The binder covers a patch of short strands and flanking loops on a bacterial DUF1905 domain-containing protein, where exposed hydrophobic side chains lie among arginines and lysines. The binder itself is a helical miniprotein of 87 residues.

Target sequence: MNPNYSLARFTAILQKSTEKRGWTYVIWPESASFFGTRARVKVRASAEGEVFEGSFMPLGDGNHKLPLKGNFLELIEKEVGDQVSISILERLDTGPTCDIS

Starting binder: SLAEEFVEEFVELAEGLPEEAKKELLEIMENAKEDYLKNLNADYEEYAQKIREVLKKYVSEKEIKRIIDVFHGYMIAVNFAWEEENQ

Every structure and binding effect here comes from a computer model, with nothing measured. Each mutant is built on, and compared with, the best design so far, called the template. Mutations are always in the binder, whose first and fourth helices initially flank target Trp23, while the end of its second helix meets target Arg40.

## Mutant 1

Phe6→Glu + Asn41→Met + Met75→Leu + Asn79→Leu is predicted to destabilize the complex severely. In helix 1, Phe6 rests against target Arg21 and Trp23, which glutamate only grazes. In helix 4, Leu79 cannot make asparagine's hydrogen bond to target Arg40, and binder Tyr36 also lets go of that arginine. Met41 moves from target Pro96 to Ala39, while Leu75 keeps target Leu59. The lost aromatic and polar contacts may both matter.

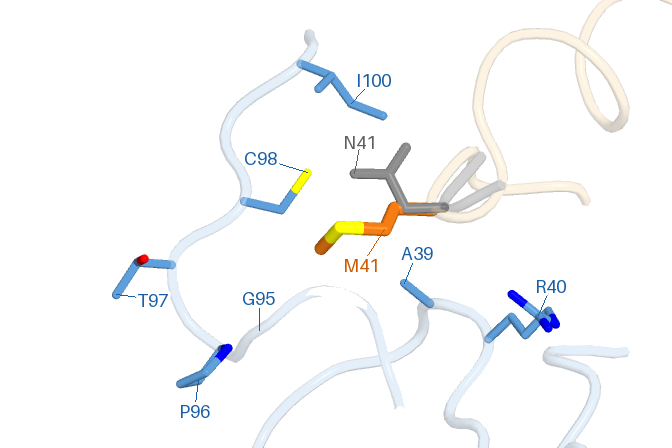
Asn41→Met near target Ala39, Arg40 and Pro96, with the old side chain gray, the new one orange and target residues blue. The close-ups each come from a single predicted structure, whose polar contacts are dashed; the text follows the consensus of the predictions, so the two can differ.

## Mutant 2

Glu5→Asp + Glu45→Tyr + Ile76→Leu + Asn79→Glu is expected to reduce affinity. Asp5 preserves the salt bridge to target Arg21, Tyr45 finds no steady partner, and Leu76 trades target Leu59 for Met57. Glu79 gains a salt bridge to target Arg40, but the binder shifts and its Tyr36 loses that residue. One attractive charge pair does not guarantee a better interface.

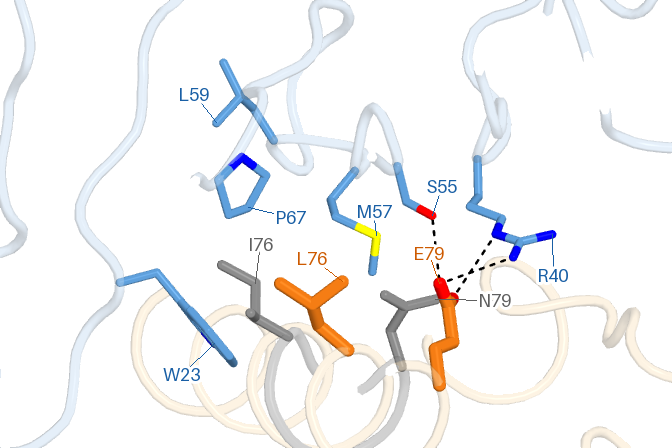
Ile76→Leu + Asn79→Glu with target Trp23, Arg40, Ser55 and Met57.

## Mutant 3

Glu15→Lys + Asn41→Asp + Asp43→Thr + Gly73→Ile is expected to enhance affinity. Gly73, in helix 4, offers only a backbone hydrogen bond to target Trp23, whereas isoleucine lays a hydrophobic side chain across target Arg21, Gly22 and Trp23. Asp41 leaves target Pro96 and brushes Arg38, Lys15 and Thr43 have no steady contacts, and binder Asn39 now engages target Arg40. The added packing is a plausible cause, though it is not isolated. All four mutations enter the template.

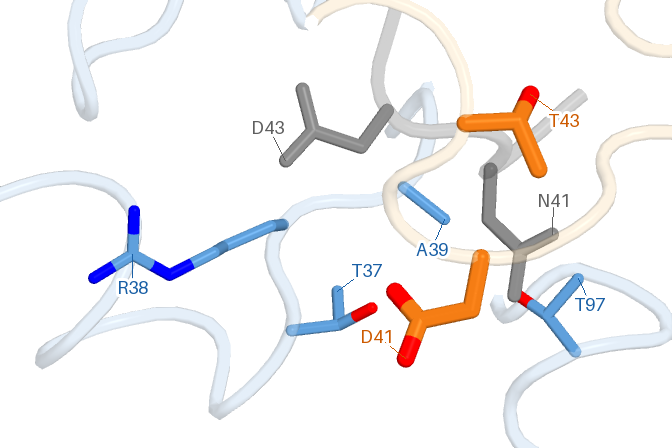
Asn41→Asp + Asp43→Thr near target Thr37, Arg38 and Ala39, with the old binder laid onto the new pose.

## Mutant 4

Ile73→Tyr leaves predicted affinity essentially unchanged. Tyrosine keeps isoleucine's three partners and also reaches target Ser17, hydrogen bonding to its backbone. The site seems to have room for a ring without rewarding it, so Ile73 stays.

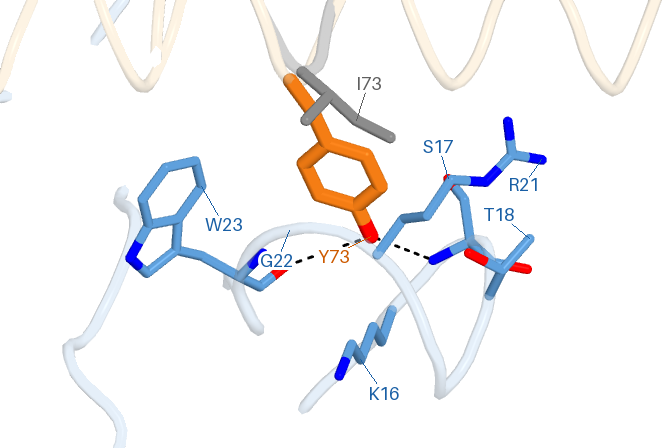
Ile73→Tyr with target Ser17, Arg21, Gly22 and Trp23.

## Mutant 5

With Tyr36→Phe + Ala42→Ile + Ile73→Met + Phe80→Leu, the binder is much less likely to bind, by the model. Phe80, in helix 4, spans target Trp23, Pro67 and Lys69; the smaller leucine reaches only Trp23. Phe36 loses target Met57 and the backbone hydrogen bond to Arg40. Met73 still covers target Trp23, and Ile42 makes only glancing contact. The pose shifts, perhaps because packing thins at two separate places.

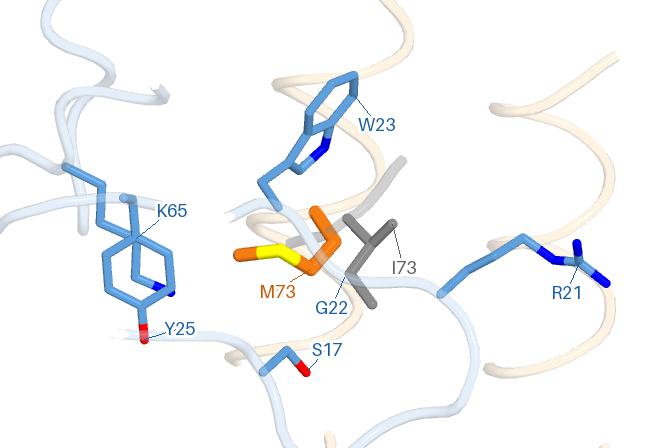
Ile73→Met with target Ser17, Arg21, Gly22 and Trp23.

## Mutant 6

Glu5→Lys + Phe6→Tyr + Arg66→Tyr + Glu83→Lys is expected to reduce affinity sharply. The model cannot place this binder with confidence, so only the old contacts offer clues. The mutations remove the side chains that form salt bridges with target Arg21 (Glu5) and Glu19 (Arg66) and hydrogen bonds with target Ser55 (Glu83). Two new lysines on an already basic site may add repulsion.

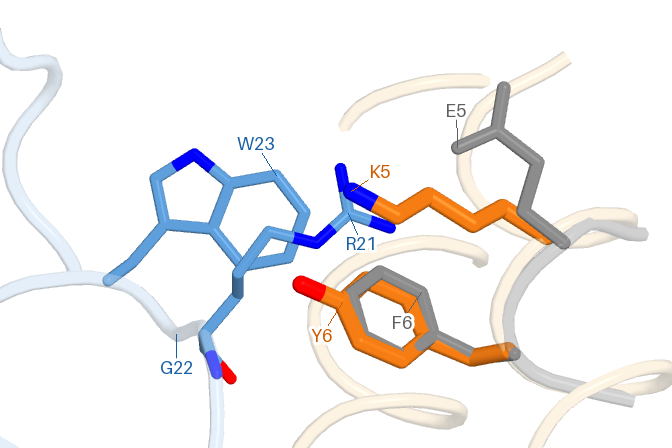
Phe6→Tyr + Glu5→Lys, laid onto the earlier pose, with target Arg21, Gly22 and Trp23.

## Mutant 7

Asp41→Tyr + His72→Lys + Ile76→Val + Phe80→Gln is predicted to destabilize the complex greatly, leaving no reliable pose. Asp41 and His72 touch the target only lightly in the template, but Ile76 and Phe80 together cover target Trp23, Met57, Leu59, Pro67 and Lys69. Shrinking one and making the other polar probably weakens this hydrophobic center.

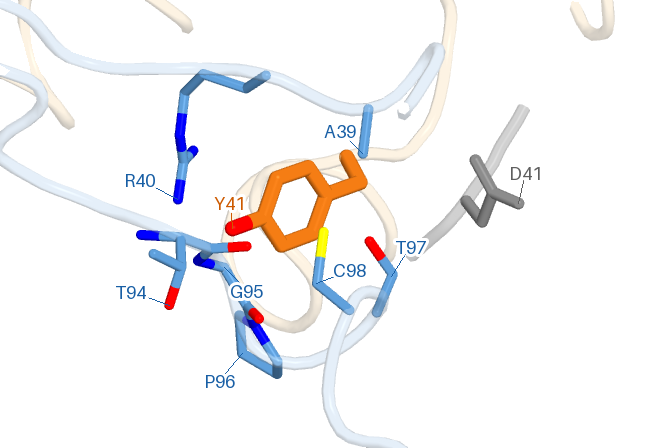
Asp41→Tyr, laid onto the earlier pose, near target Ala39, Arg40 and Pro96.

## Mutant 8

Ile76→Lys alone makes the binder far less likely to bind, by the model, and no dependable arrangement emerges. Isoleucine sits among target Trp23, Met57, Leu59 and Pro67. A lysine there would probably have to shed water from its charged tip with no acidic partner to compensate.

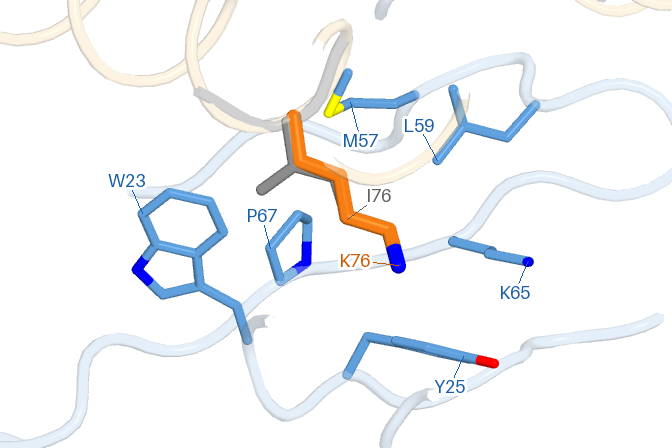
Ile76→Lys, laid onto the earlier pose, with target Trp23, Met57, Leu59 and Pro67.

## Mutant 9

For Tyr36→Arg, the expected drop in affinity is large, and the binder's placement becomes uncertain. Tyr36, in helix 2, lies against target Arg40 and Met57. Arginine would replace that ring with a flexible, positive side chain beside another arginine, plausibly losing packing and adding repulsion.

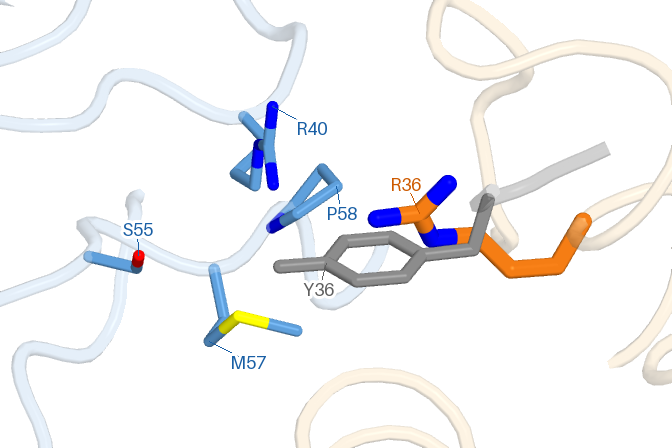
Tyr36→Arg with target Arg40, Ser55, Met57 and Pro58.

## Mutant 10

Asn39→Tyr + Tyr44→Leu + Glu45→Leu + Asn86→Asp is predicted to destabilize the complex. Asn39, in the loop after helix 2, hydrogen bonds to the backbone of target Arg40, while tyrosine makes no lasting contact. Leu44 only skims target Pro58 and Leu59, where Tyr44 packs. Positions 45 and 86 contribute little contact either way, so the other two are the likelier causes.

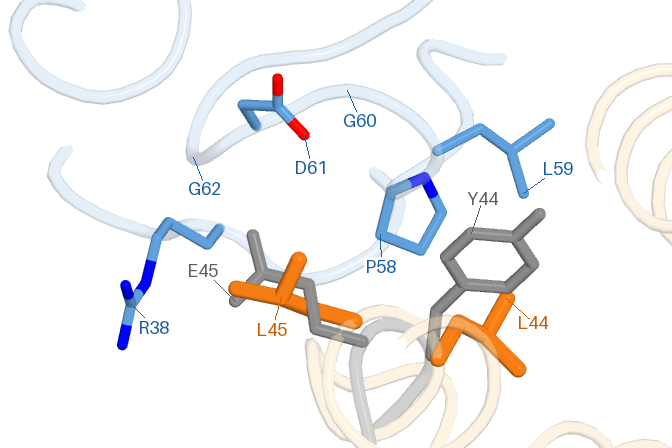
Tyr44→Leu + Glu45→Leu near target Pro58, Leu59, Gly60 and Asp61.

## Mutant 11

Leu37→Trp + Glu45→Tyr + Ile73→Thr + Ile76→Phe is expected to reduce affinity substantially. Trp37 finds no partner, Tyr45 meets target Gly60, and Thr73 retains isoleucine's neighbors. Phe76 exchanges target Leu59 for Lys65, while binder Leu2 and Phe6 both lose target Trp23. The bulkier ring may disturb packing around that tryptophan, though any of the four mutations could contribute.

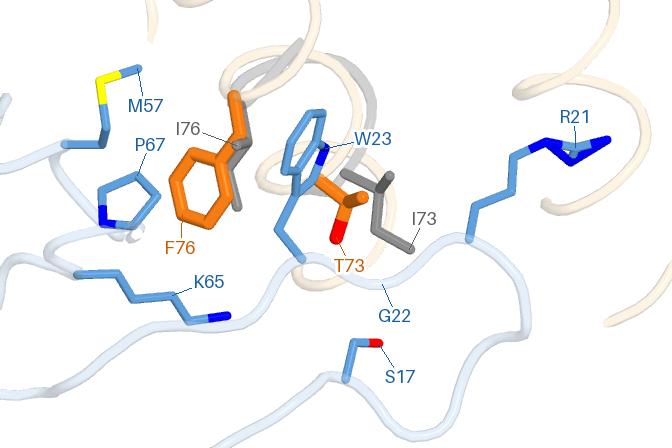
Ile76→Phe + Ile73→Thr with target Trp23, Met57, Lys65 and Pro67.

## Mutant 12

By the model, Asp41→Lys leaves the binder much less likely to bind, without a trustworthy pose. The loop residue Asp41 only brushes target Thr37, Arg38 and Ala39, yet reversing its charge is costly. Repulsion from target Arg38 and nearby Arg40 is a reasonable inference, since charges act without close packing.

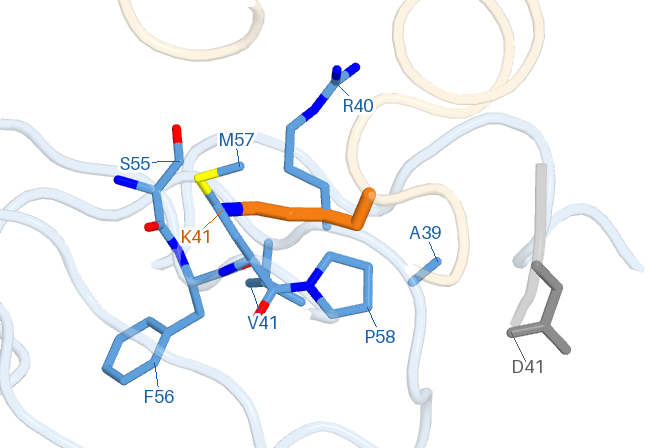
Asp41→Lys, laid onto the earlier pose, near target Ala39, Arg40 and Met57.

## Mutant 13

Tyr47→His is predicted to stabilize the complex. Neither side chain at this helix 3 position touches the target steadily, so the contacts do not explain the gain. His47 joins the template.

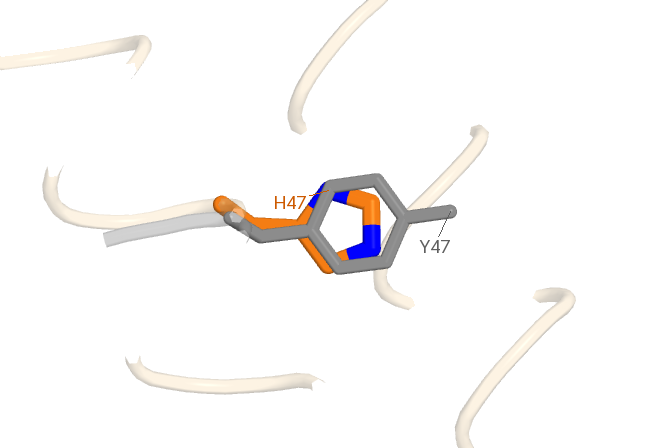
Tyr47→His, with no target residue close enough to be drawn.

## Mutant 14

Tyr44→Asp makes the binder more likely to bind, by the model. At the start of helix 3, tyrosine's packing on target Leu59 gives way to a hydrogen bond between the backbones of Asp44 and target Pro58. Binder Asp41 now forms a salt bridge with target Arg38, and Thr43 settles against the same arginine. The small, acidic residue may let the neighboring loop sit closer to this basic surface. Asp44 is carried forward.

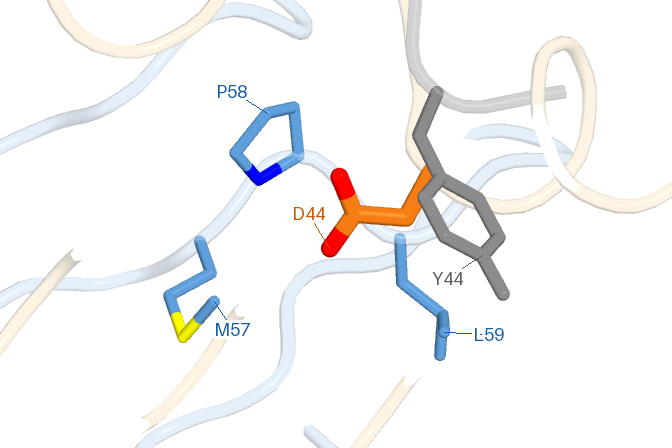
Tyr44→Asp with target Met57, Pro58 and Leu59.

## Mutant 15

Asn39→Val is predicted to destabilize the complex strongly. Valine has no amide to hydrogen bond with the backbone of target Arg40, and hardly reaches it. Binder Asp41 and Thr43 also lose target Arg38, suggesting that Asn39 holds the whole loop in place. That reading also fits the lost contact of Tyr39 in mutant 10.

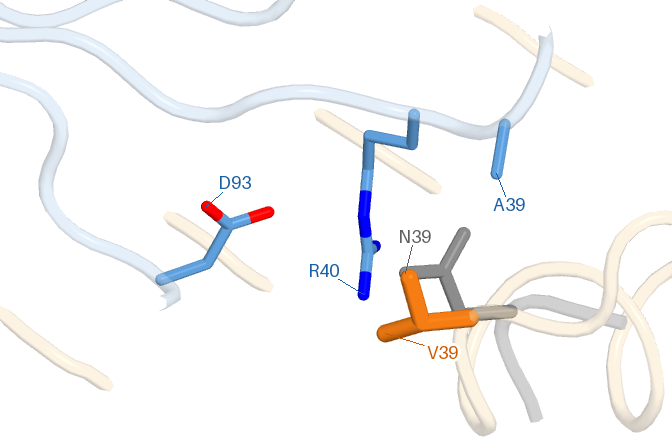
Asn39→Val near target Ala39, Arg40 and Asp93.

## Mutant 16

Affinity is expected to fall with Thr43→Ser. In the template, this loop threonine nestles against target Arg38, Pro58, Leu59 and Gly60. Serine, one methyl group smaller, makes just a hydrogen bond to Arg38. Binder Asp41 loses its salt bridge, and Glu45 its backbone hydrogen bond to target Leu59, so the methyl probably helps seat this segment.

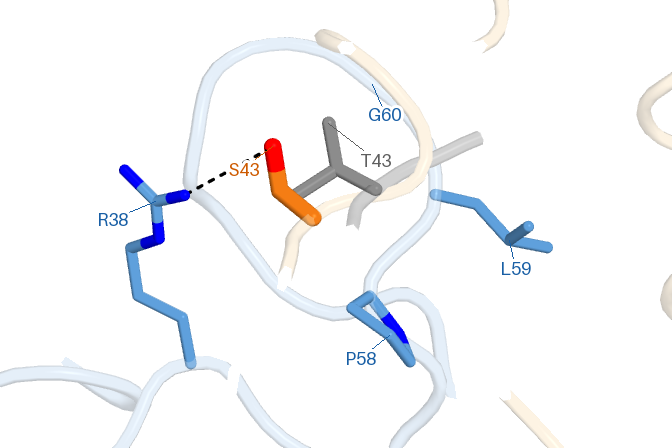
Thr43→Ser with target Arg38, Pro58, Leu59 and Gly60.

## Mutant 17

Glu5→Tyr is expected to reduce affinity greatly. Tyrosine touches and hydrogen bonds to target Arg21 but cannot replace glutamate's salt bridge. Binder Phe6 loses target Arg21 and Trp23, and Leu2 loses Trp23 too. The charge pair seems to help hold helix 1 against the target.

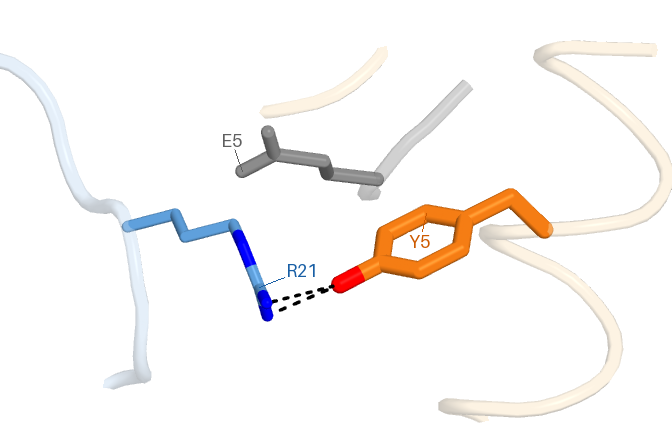
Glu5→Tyr beside target Arg21, with the old binder laid onto the new pose.

## What the target asks of a binder

The best design is mutant 14, which carries Glu15→Lys + Asn41→Asp + Asp43→Thr + Tyr44→Asp + Tyr47→His + Gly73→Ile. By the model, it is far more likely to bind than the starting binder, and its interface is confidently predicted.

Final binder: SLAEEFVEEFVELAKGLPEEAKKELLEIMENAKEDYLKNLDATDEEHAQKIREVLKKYVSEKEIKRIIDVFHIYMIAVNFAWEEENQ

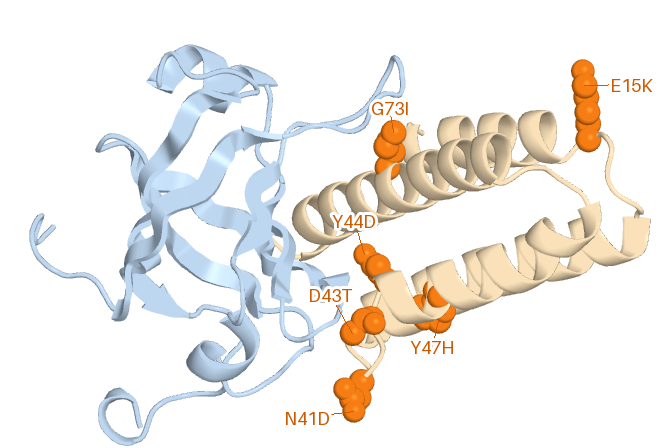
The final complex, with the target pale blue, the binder pale orange and side chains that differ from the start as orange spheres.

The predictions favor a hydrophobic center over target Trp23, Met57 and Pro67, built around binder Ile76 and supported by Phe6, Phe80 and isoleucine or tyrosine at 73. The two phenylalanines change only alongside other mutations, so their individual worth is less certain.

Around that center, the predictions favor acidic binder residues facing target arginines: Glu5 for Arg21 and Asp41 for Arg38. Target Arg40 is best met by the binder's Tyr36 ring and Asn39 amide. Binder Thr43 and Asp44 suit the target strand around Pro58, and Asn79 and Glu83 supply hydrogen bonds to target Ser55. His47 is favored for reasons the contacts do not reveal.

The model argues against positive charge at binder positions 36, 41 and 76, and against removing the acid at 5, the amide at 39 or the methyl at 43.